# Mutating a nanobody against a dual specificity phosphatase

The target was a dual specificity protein phosphatase family protein from Acidobacteriaceae.

Target sequence: MRNIYWIQHDESPRLAIVARPRGEDWLPDEMLAVKSSGIDILVSLLEPDEAVYLGLEQEAEFAHNAGLEFVSFPIPDRATPQNMAKFCKLISDLTDAIRAGKHVGAHCQGCIGRSTVITASVMIELGWNAVDALRVIEKARGCTVPDTEAQKRWILQFTACSQS

Starting nanobody, numbered sequentially along the chain: QVQLQESGGGLVQAGGSLRLSCAASGNTFNISRMGWYRQAPGKEREFVASIYRNGILMYADSVKGRFTISRDNAKNTVYLQMNSLKPEDTAVYYCAVKVRDPYDEYLFKPYWGQGTQVTVSS

A model of the two together, with the target as the first chain:
């Protein structure tokens, strides 16, 4: 495991994009590396068929063995959340964890698109405006984020779940 | 490119034992993980046990302490020793392997056996 892209907006970042773990025989060591980097909660945005061909079917088990909390929230590649009620529950849980001092990381396949949707949403829930959130995530990731204009528009229109 | 042949299923009384075998043939060089899944009628296929090339073992909680997975690399064969069987273990058991793509080491293809019936009577 190599790349944890901490989203640095103050002295003690608690949110990161995590590079996709290598699967199968590498997976146990990948999960240990994620934990040792300081992540407490790892969120996977992969759909089940992506997890199969990436060798990540046992990611939850190896994450738990490494001392990580593991959350699966599948989002179609290059798309946005499908169920807003479930999405807002997730964002609330992650925000609560961050406020309690936990460190949260999210990954997808390319870790540019869907990972930005999640991390931007958490930041907006914490009070950031969307434009500033994207700028900070882009700086952390080192490339233009998210993957698609549809994802970017969705993020720019996202209203914090607690404000509804 | 990988063919799987399961054997060892059957009918057994509760408390009894069975040993399942699965032999892999064809292009077996790139097999990374071998394992067992099961499917009871009307239920989704569920993970039972797996053994990785590096020797790491994983078991579902429902079978820990009762089932033992092992692997014979010379024969390309994976085994599942099932002890202290319960009626709840009744299912079709499927052998599965993951084969690393020869051109992209980060991709894997699953191959499945045809399944073998295990029936545990009360």

All structures and outcomes here were predicted by computer and judged at the modelled interface, and none was measured.

## Trial 1: serine 32 to threonine

Mutating serine 32 to threonine in CDR1 gave a design predicted to bind more tightly than the start, and it became the current lead. Serine had only grazed the target's Glu24 and Asp25, whereas threonine rested against Glu24 and hydrogen-bonded to it. Its extra methyl group may have helped seat the side chain. The binder's Arg53 also gained a salt bridge to Asp25, and its Asn54 a hydrogen bond to the Asp25 backbone.

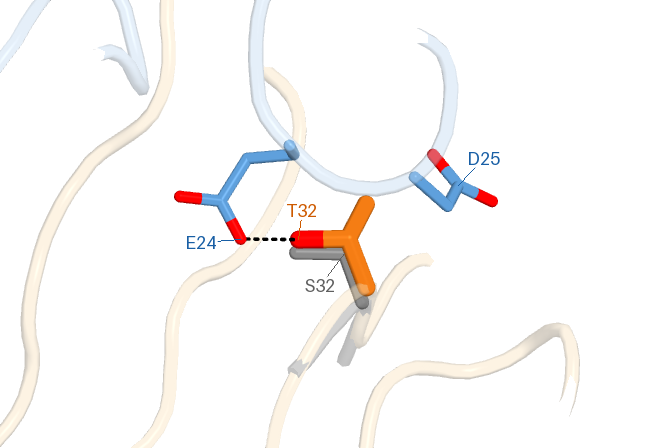
Serine 32 to threonine beside the target's Glu24 and Asp25, with the old side chain gray, the new one orange and target residues blue. Throughout, dashed lines are the polar contacts of just the one model drawn; some don't hold up in repeat predictions, and the text doesn't count them.

## Trial 2: tyrosine 52 to phenylalanine

With tyrosine 52 changed to phenylalanine in CDR2, the design came out behind the current lead in the prediction. Tyrosine had lain against the target's Glu24, Asp25, Gln58 and Phe62, and phenylalanine kept all but Gln58. Contact with the target's Tyr53 also passed from the binder's Leu107 to its Pro110. These small shifts did not clearly explain the setback, and tyrosine stayed.

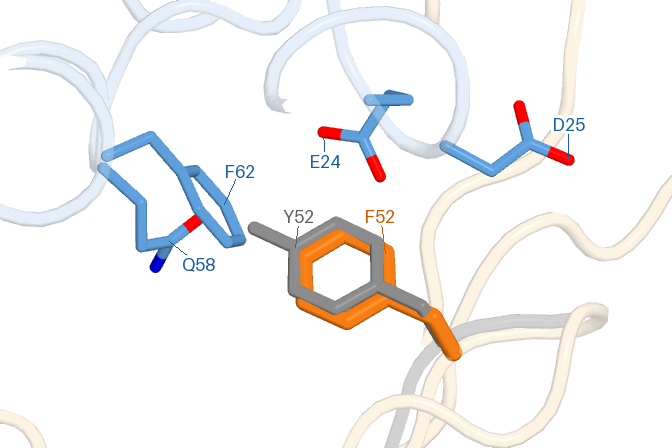
Tyrosine 52 to phenylalanine, with the target's Glu24, Asp25, Gln58 and Phe62.

## Trial 3: phenylalanine 108 to serine

Changing phenylalanine 108 to serine in CDR3 weakened predicted binding, and the mutation was dropped. The ring had covered the target's Gly23, Glu24, Leu54 and Gly55. Serine kept the backbone hydrogen bond to the target's Tyr53 and added a hydrogen bond to Glu24, but left the glycines and leucine uncovered. Neighboring contacts loosened too. Glycines expose backbone that a flat ring can lie against, and a small polar group was probably a poor substitute.

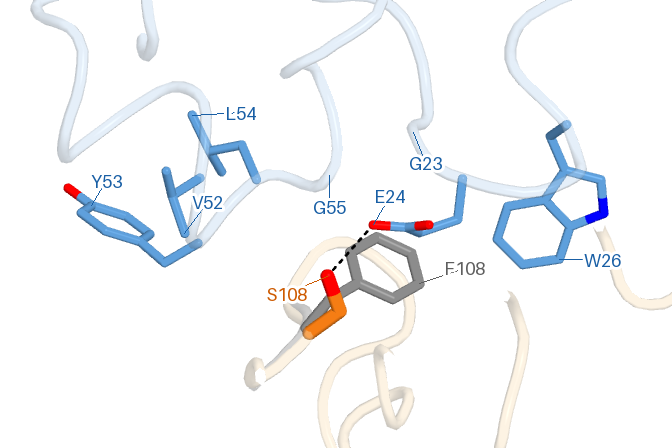
Phenylalanine 108 to serine, with target residues including Gly23, Glu24, Tyr53, Leu54 and Gly55.

## Trial 4: arginine 33 to tyrosine and isoleucine 56 to leucine

Together, arginine 33 to tyrosine in CDR1 and isoleucine 56 to leucine in CDR2 made binding far less likely, by the model. Arginine had formed salt bridges with the target's Glu24 and Glu57, while tyrosine only brushed Glu24 and Gln58. Leucine met the target's Pro28 and Phe62 just as isoleucine had. Losing a positive charge beside the glutamates seemed the likelier cause, although the pairing prevented a firm assignment. Neither mutation was kept.

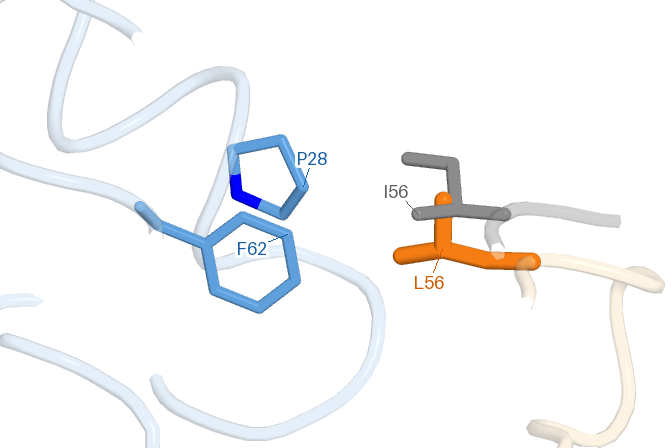
Isoleucine 56 to leucine, with the target's Pro28 and Phe62.

## Trial 5: tyrosine 106 to asparagine and leucine 107 to tyrosine

The CDR3 pair of tyrosine 106 to asparagine and leucine 107 to tyrosine left predicted binding about the same, so the current lead stood. Asparagine gave up the old ring's contacts with the target's Arg22 and Trp26. Next door, the new tyrosine kept leucine's contact with the target's Tyr53, reached its Leu54 and hydrogen-bonded to its Gln109. A loss and a gain may have cancelled, or neither may have mattered much.

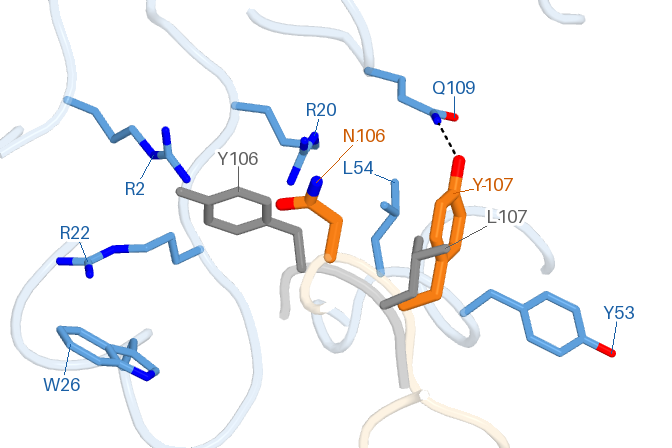
Tyrosine 106 to asparagine and leucine 107 to tyrosine, with target residues including Arg22, Trp26, Tyr53, Leu54 and Gln109.

## Trial 6: asparagine 54 to glycine

Replacing asparagine 54 with glycine in CDR2 came out roughly level in the prediction and was not carried forward. Asparagine had touched the target's Asp25 and hydrogen-bonded to its backbone, while glycine made no lasting contact. The binder's Tyr52 and Arg53 also let go of Asp25. These particular links therefore seemed dispensable, perhaps because water can satisfy exposed polar groups about as well.

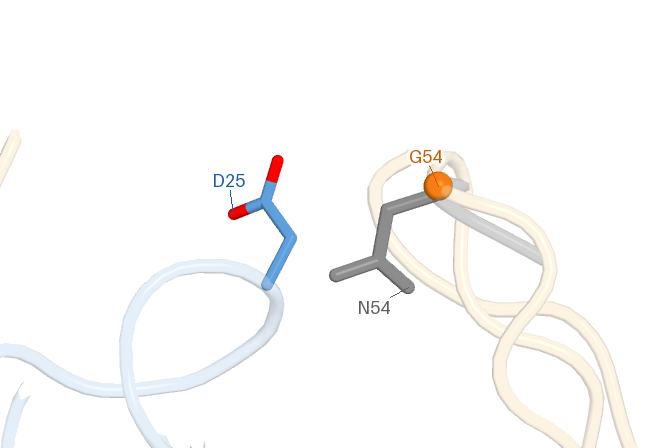
Asparagine 54 to glycine, with the target's Asp25.

## Trial 7: tyrosine 52 to leucine

Mutating tyrosine 52 to leucine put the design ahead in the prediction, making it the current lead. Leucine kept the contact with the target's Asp25 and reached Pro28, giving up Glu24, Gln58 and Phe62. The binder's Thr32 shifted from Glu24 to Asp25, and its Arg33 met Gln58 as its Phe47 withdrew.

Phenylalanine had also lacked the hydroxyl and the Gln58 contact, yet had fared worse, so neither loss accounted for both results. A branched aliphatic side chain may simply have fitted better beside the nonpolar ring of Pro28.

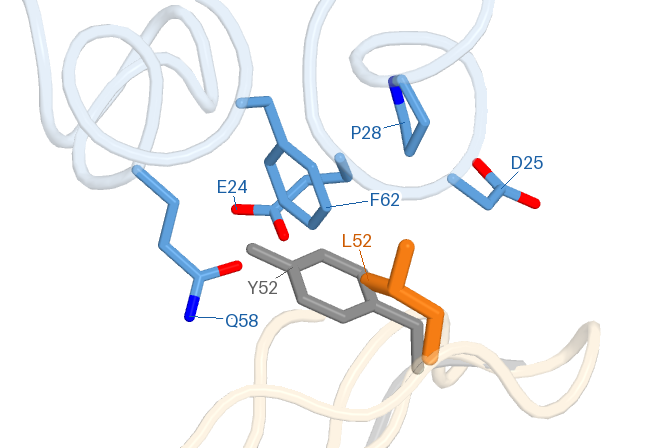
Tyrosine 52 to leucine, with the target's Glu24, Asp25, Pro28, Gln58 and Phe62.

## Trial 8: phenylalanine 108 to tryptophan

The design carrying phenylalanine 108 to tryptophan was predicted to bind far more weakly and was set aside. Tryptophan retained phenylalanine's contacts and added a hydrogen bond to the backbone of the target's Leu54. The only loss was the salt bridge from the binder's Arg53 to the target's Asp25, which had seemed expendable in trial 6. The contacts did not explain so large a drop, though the bigger ring may have been hard to accommodate.

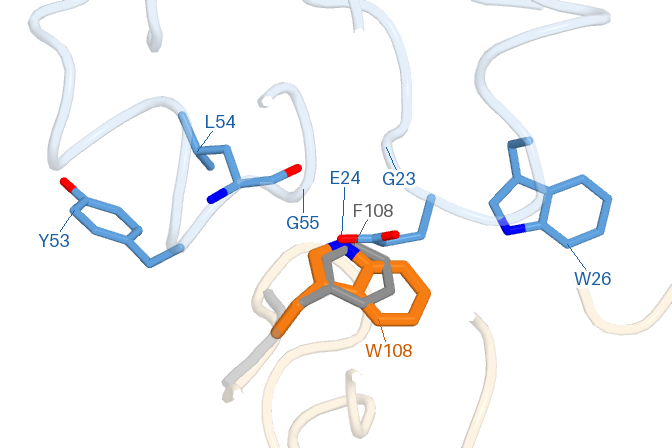
Phenylalanine 108 to tryptophan, with the target's Gly23, Glu24, Trp26, Tyr53, Leu54 and Gly55.

## Trial 9: serine 50 to glutamate

Changing serine 50 to glutamate in CDR2 left the design far behind the current lead in the prediction. Serine had hydrogen-bonded to the target's Gln58, but glutamate found no stable partner, and the binder's Leu52 lost its contact with the target's Pro28. A longer, negatively charged side chain probably suited this acidic surface poorly. Serine was retained.

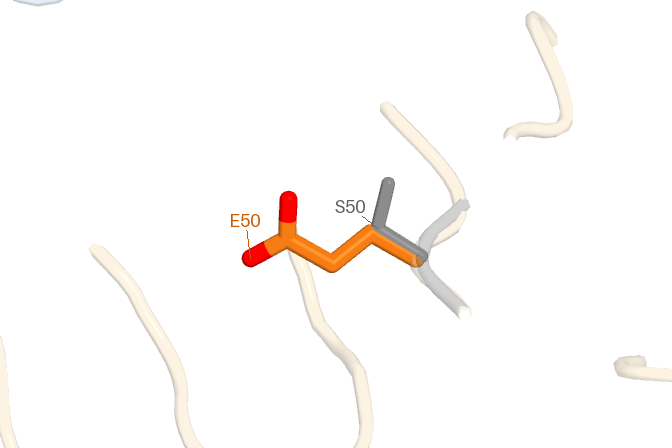
Serine 50 to glutamate, with the old binder laid onto the new pose and no target residue close enough to draw.

## Trial 10: lysine 98 to arginine

By the model, lysine 98 to arginine in CDR3 made binding much less likely, so it was not adopted. Lysine had formed salt bridges with the target's Glu24 and Glu57 and a hydrogen bond to the backbone of its Val52. Arginine kept only the Glu57 bridge, while the binder's Arg33 lost its own bridge to that residue. Since the charge was unchanged, the bulkier group may have crowded the site and disturbed Arg33.

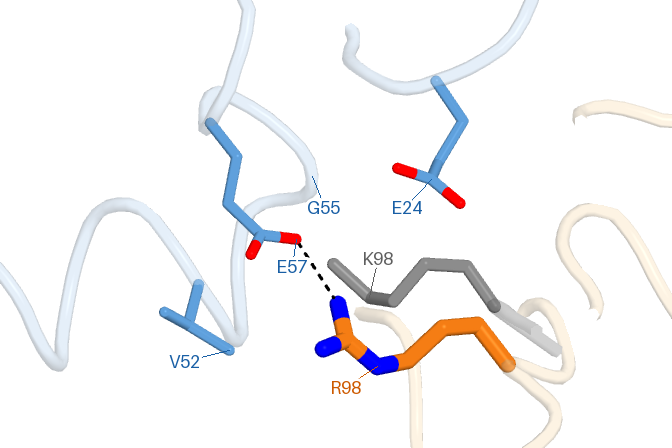
Lysine 98 to arginine, with the target's Glu24, Val52, Gly55 and Glu57.

## Trial 11: proline 110 to aspartate

Predicted binding weakened when proline 110 was changed to aspartate in CDR3, and the current lead stood. Proline had rested against the target's Val52. Aspartate lost that nonpolar contact and placed a negative charge near the target's Glu57, and the binder's Lys98 lost its salt bridge to Glu24. Repulsion was a plausible cause, as was the loss of proline's rigidity.

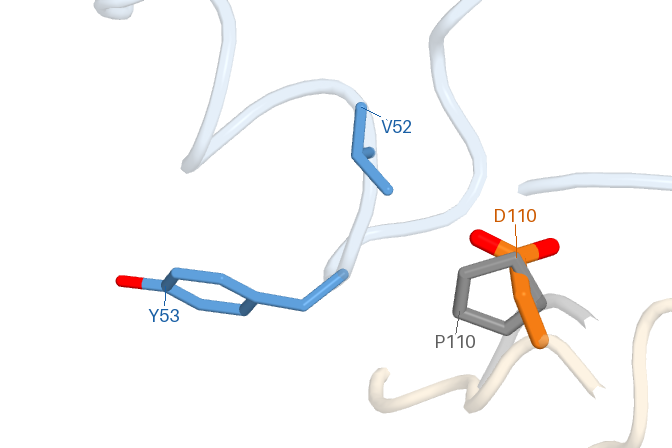
Proline 110 to aspartate, with the target's Val52 and Tyr53.

## Trial 12: arginine 33 to histidine and phenylalanine 108 to tryptophan

Combining arginine 33 to histidine with phenylalanine 108 to tryptophan made the design far less likely to bind, by the model, and both were discarded. The complex could not be placed reliably, so no new contacts could be read. Histidine is shorter than arginine and mostly neutral, making it an unlikely partner for both Glu24 and Glu57 on the target. However, tryptophan alone had already caused a large drop, so histidine's share remained unknown.

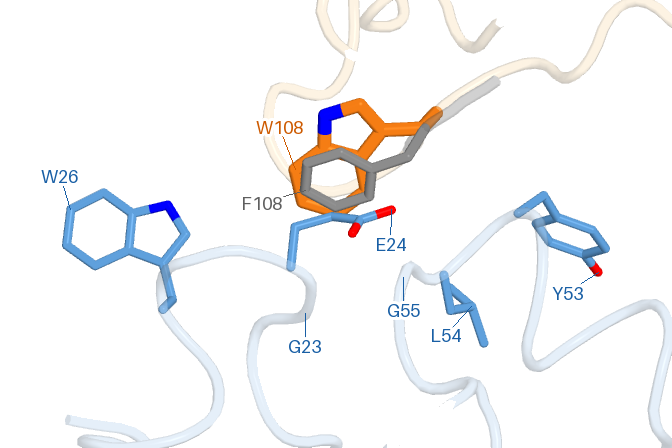
Phenylalanine 108 to tryptophan, with the target's Gly23, Glu24, Trp26, Tyr53, Leu54 and Gly55.

## Trial 13: methionine 58 to leucine and lysine 98 to alanine

With methionine 58 to leucine in CDR2 and lysine 98 to alanine in CDR3, the design was predicted to bind more tightly and became the current lead. Leucine kept methionine's contacts with the target's Glu61 and Phe62 and added Gln58, while the binder's Leu52 also reached Phe62. Alanine still touched the target's Glu24 but surrendered lysine's salt bridges and hydrogen bond.

Those polar links were evidently not essential in this combination. Closer nonpolar packing or relief of crowding at position 98 could have helped, but neither mutation was tested alone.

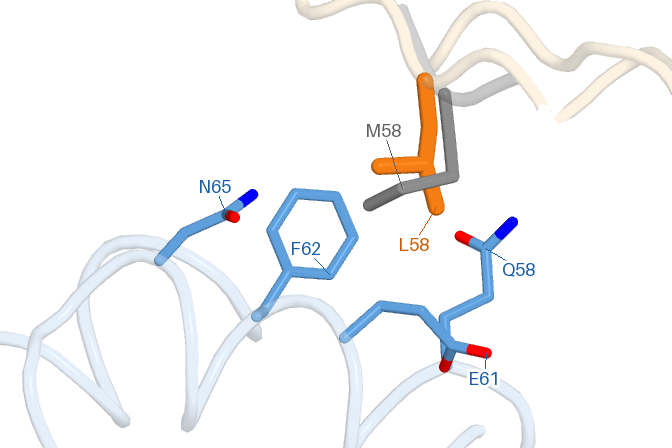
Methionine 58 to leucine, with the target's Gln58, Glu61, Phe62 and Asn65.

## Trial 14: leucine 58 to glycine

Mutating leucine 58 to glycine came out behind in the prediction, so leucine stayed. Where leucine had lain across the target's Gln58, Glu61 and Phe62, glycine scarcely reached Glu61. The binder's Asn54 and Arg100 also lost polar links to the target's Asp25. Removing the side chain probably left this helical patch without useful nonpolar cover.

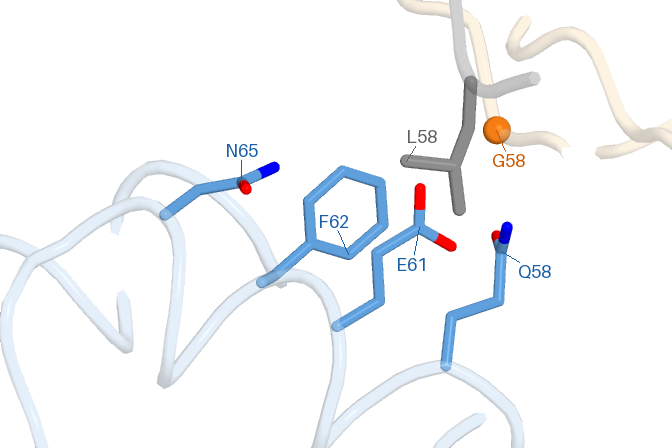
Leucine 58 to glycine, with the target's Gln58, Glu61, Phe62 and Asn65.

## Trial 15: threonine 32 to alanine and arginine 33 to leucine

The CDR1 mutations threonine 32 to alanine and arginine 33 to leucine sharply weakened predicted binding, and neither was kept. Alanine preserved threonine's contact with the target's Asp25. Leucine only skimmed Glu24 and Gln58, and arginine's salt bridges to Glu24 and Glu57 were gone. This again pointed to Arg33, though it was never mutated by itself.

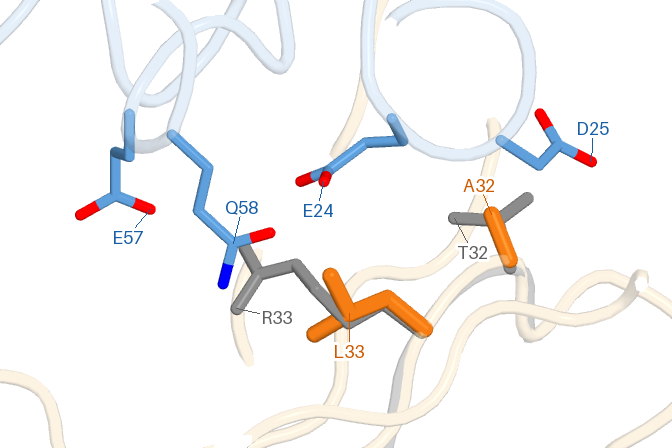
Threonine 32 to alanine and arginine 33 to leucine, with the target's Glu24, Asp25, Glu57 and Gln58.

## The final design

The best design came from trial 13 and carried serine 32 to threonine, tyrosine 52 to leucine, methionine 58 to leucine and lysine 98 to alanine. It came out far ahead of the start in the prediction, with a confidently modelled interface.

Final sequence: QVQLQESGGGLVQAGGSLRLSCAASGNTFNITRMGWYRQAPGKEREFVASILRNGILLYADSVKGRFTISRDNAKNTVYLQMNSLKPEDTAVYYCAVAVRDPYDEYLFKPYWGQGTQVTVSS

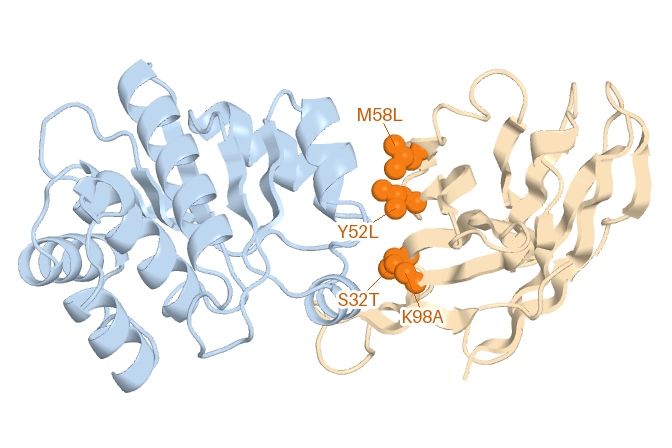
The whole final complex, with the target pale blue, the binder pale orange and side chains that differ from the start as orange spheres.

## What this target wants from a binder

The predictions favored arginine at binder position 33, bridging the target's Glu24 and Glu57, and phenylalanine at 108, covering its Gly23, Glu24, Leu54 and Gly55. They also favored aliphatic side chains around the target's Pro28 and Phe62, supplied by the binder's Leu52, Ile56 and Leu58. Small hydroxyl-bearing residues suited binder positions 32 and 50, and proline suited 110, against the target's Val52. Alanine served at 98 alongside Leu58, while position 54 and the pair at 106 and 107 tolerated the changes tried.

The predictions disfavored negative charge at binder positions 50 and 110, arginine at 98, glycine at 58, and either serine or tryptophan at 108. Every design lacking Arg33 fell far behind, although each carried another mutation. Overall, well-fitting side chains appeared to count for more than extra hydrogen bonds.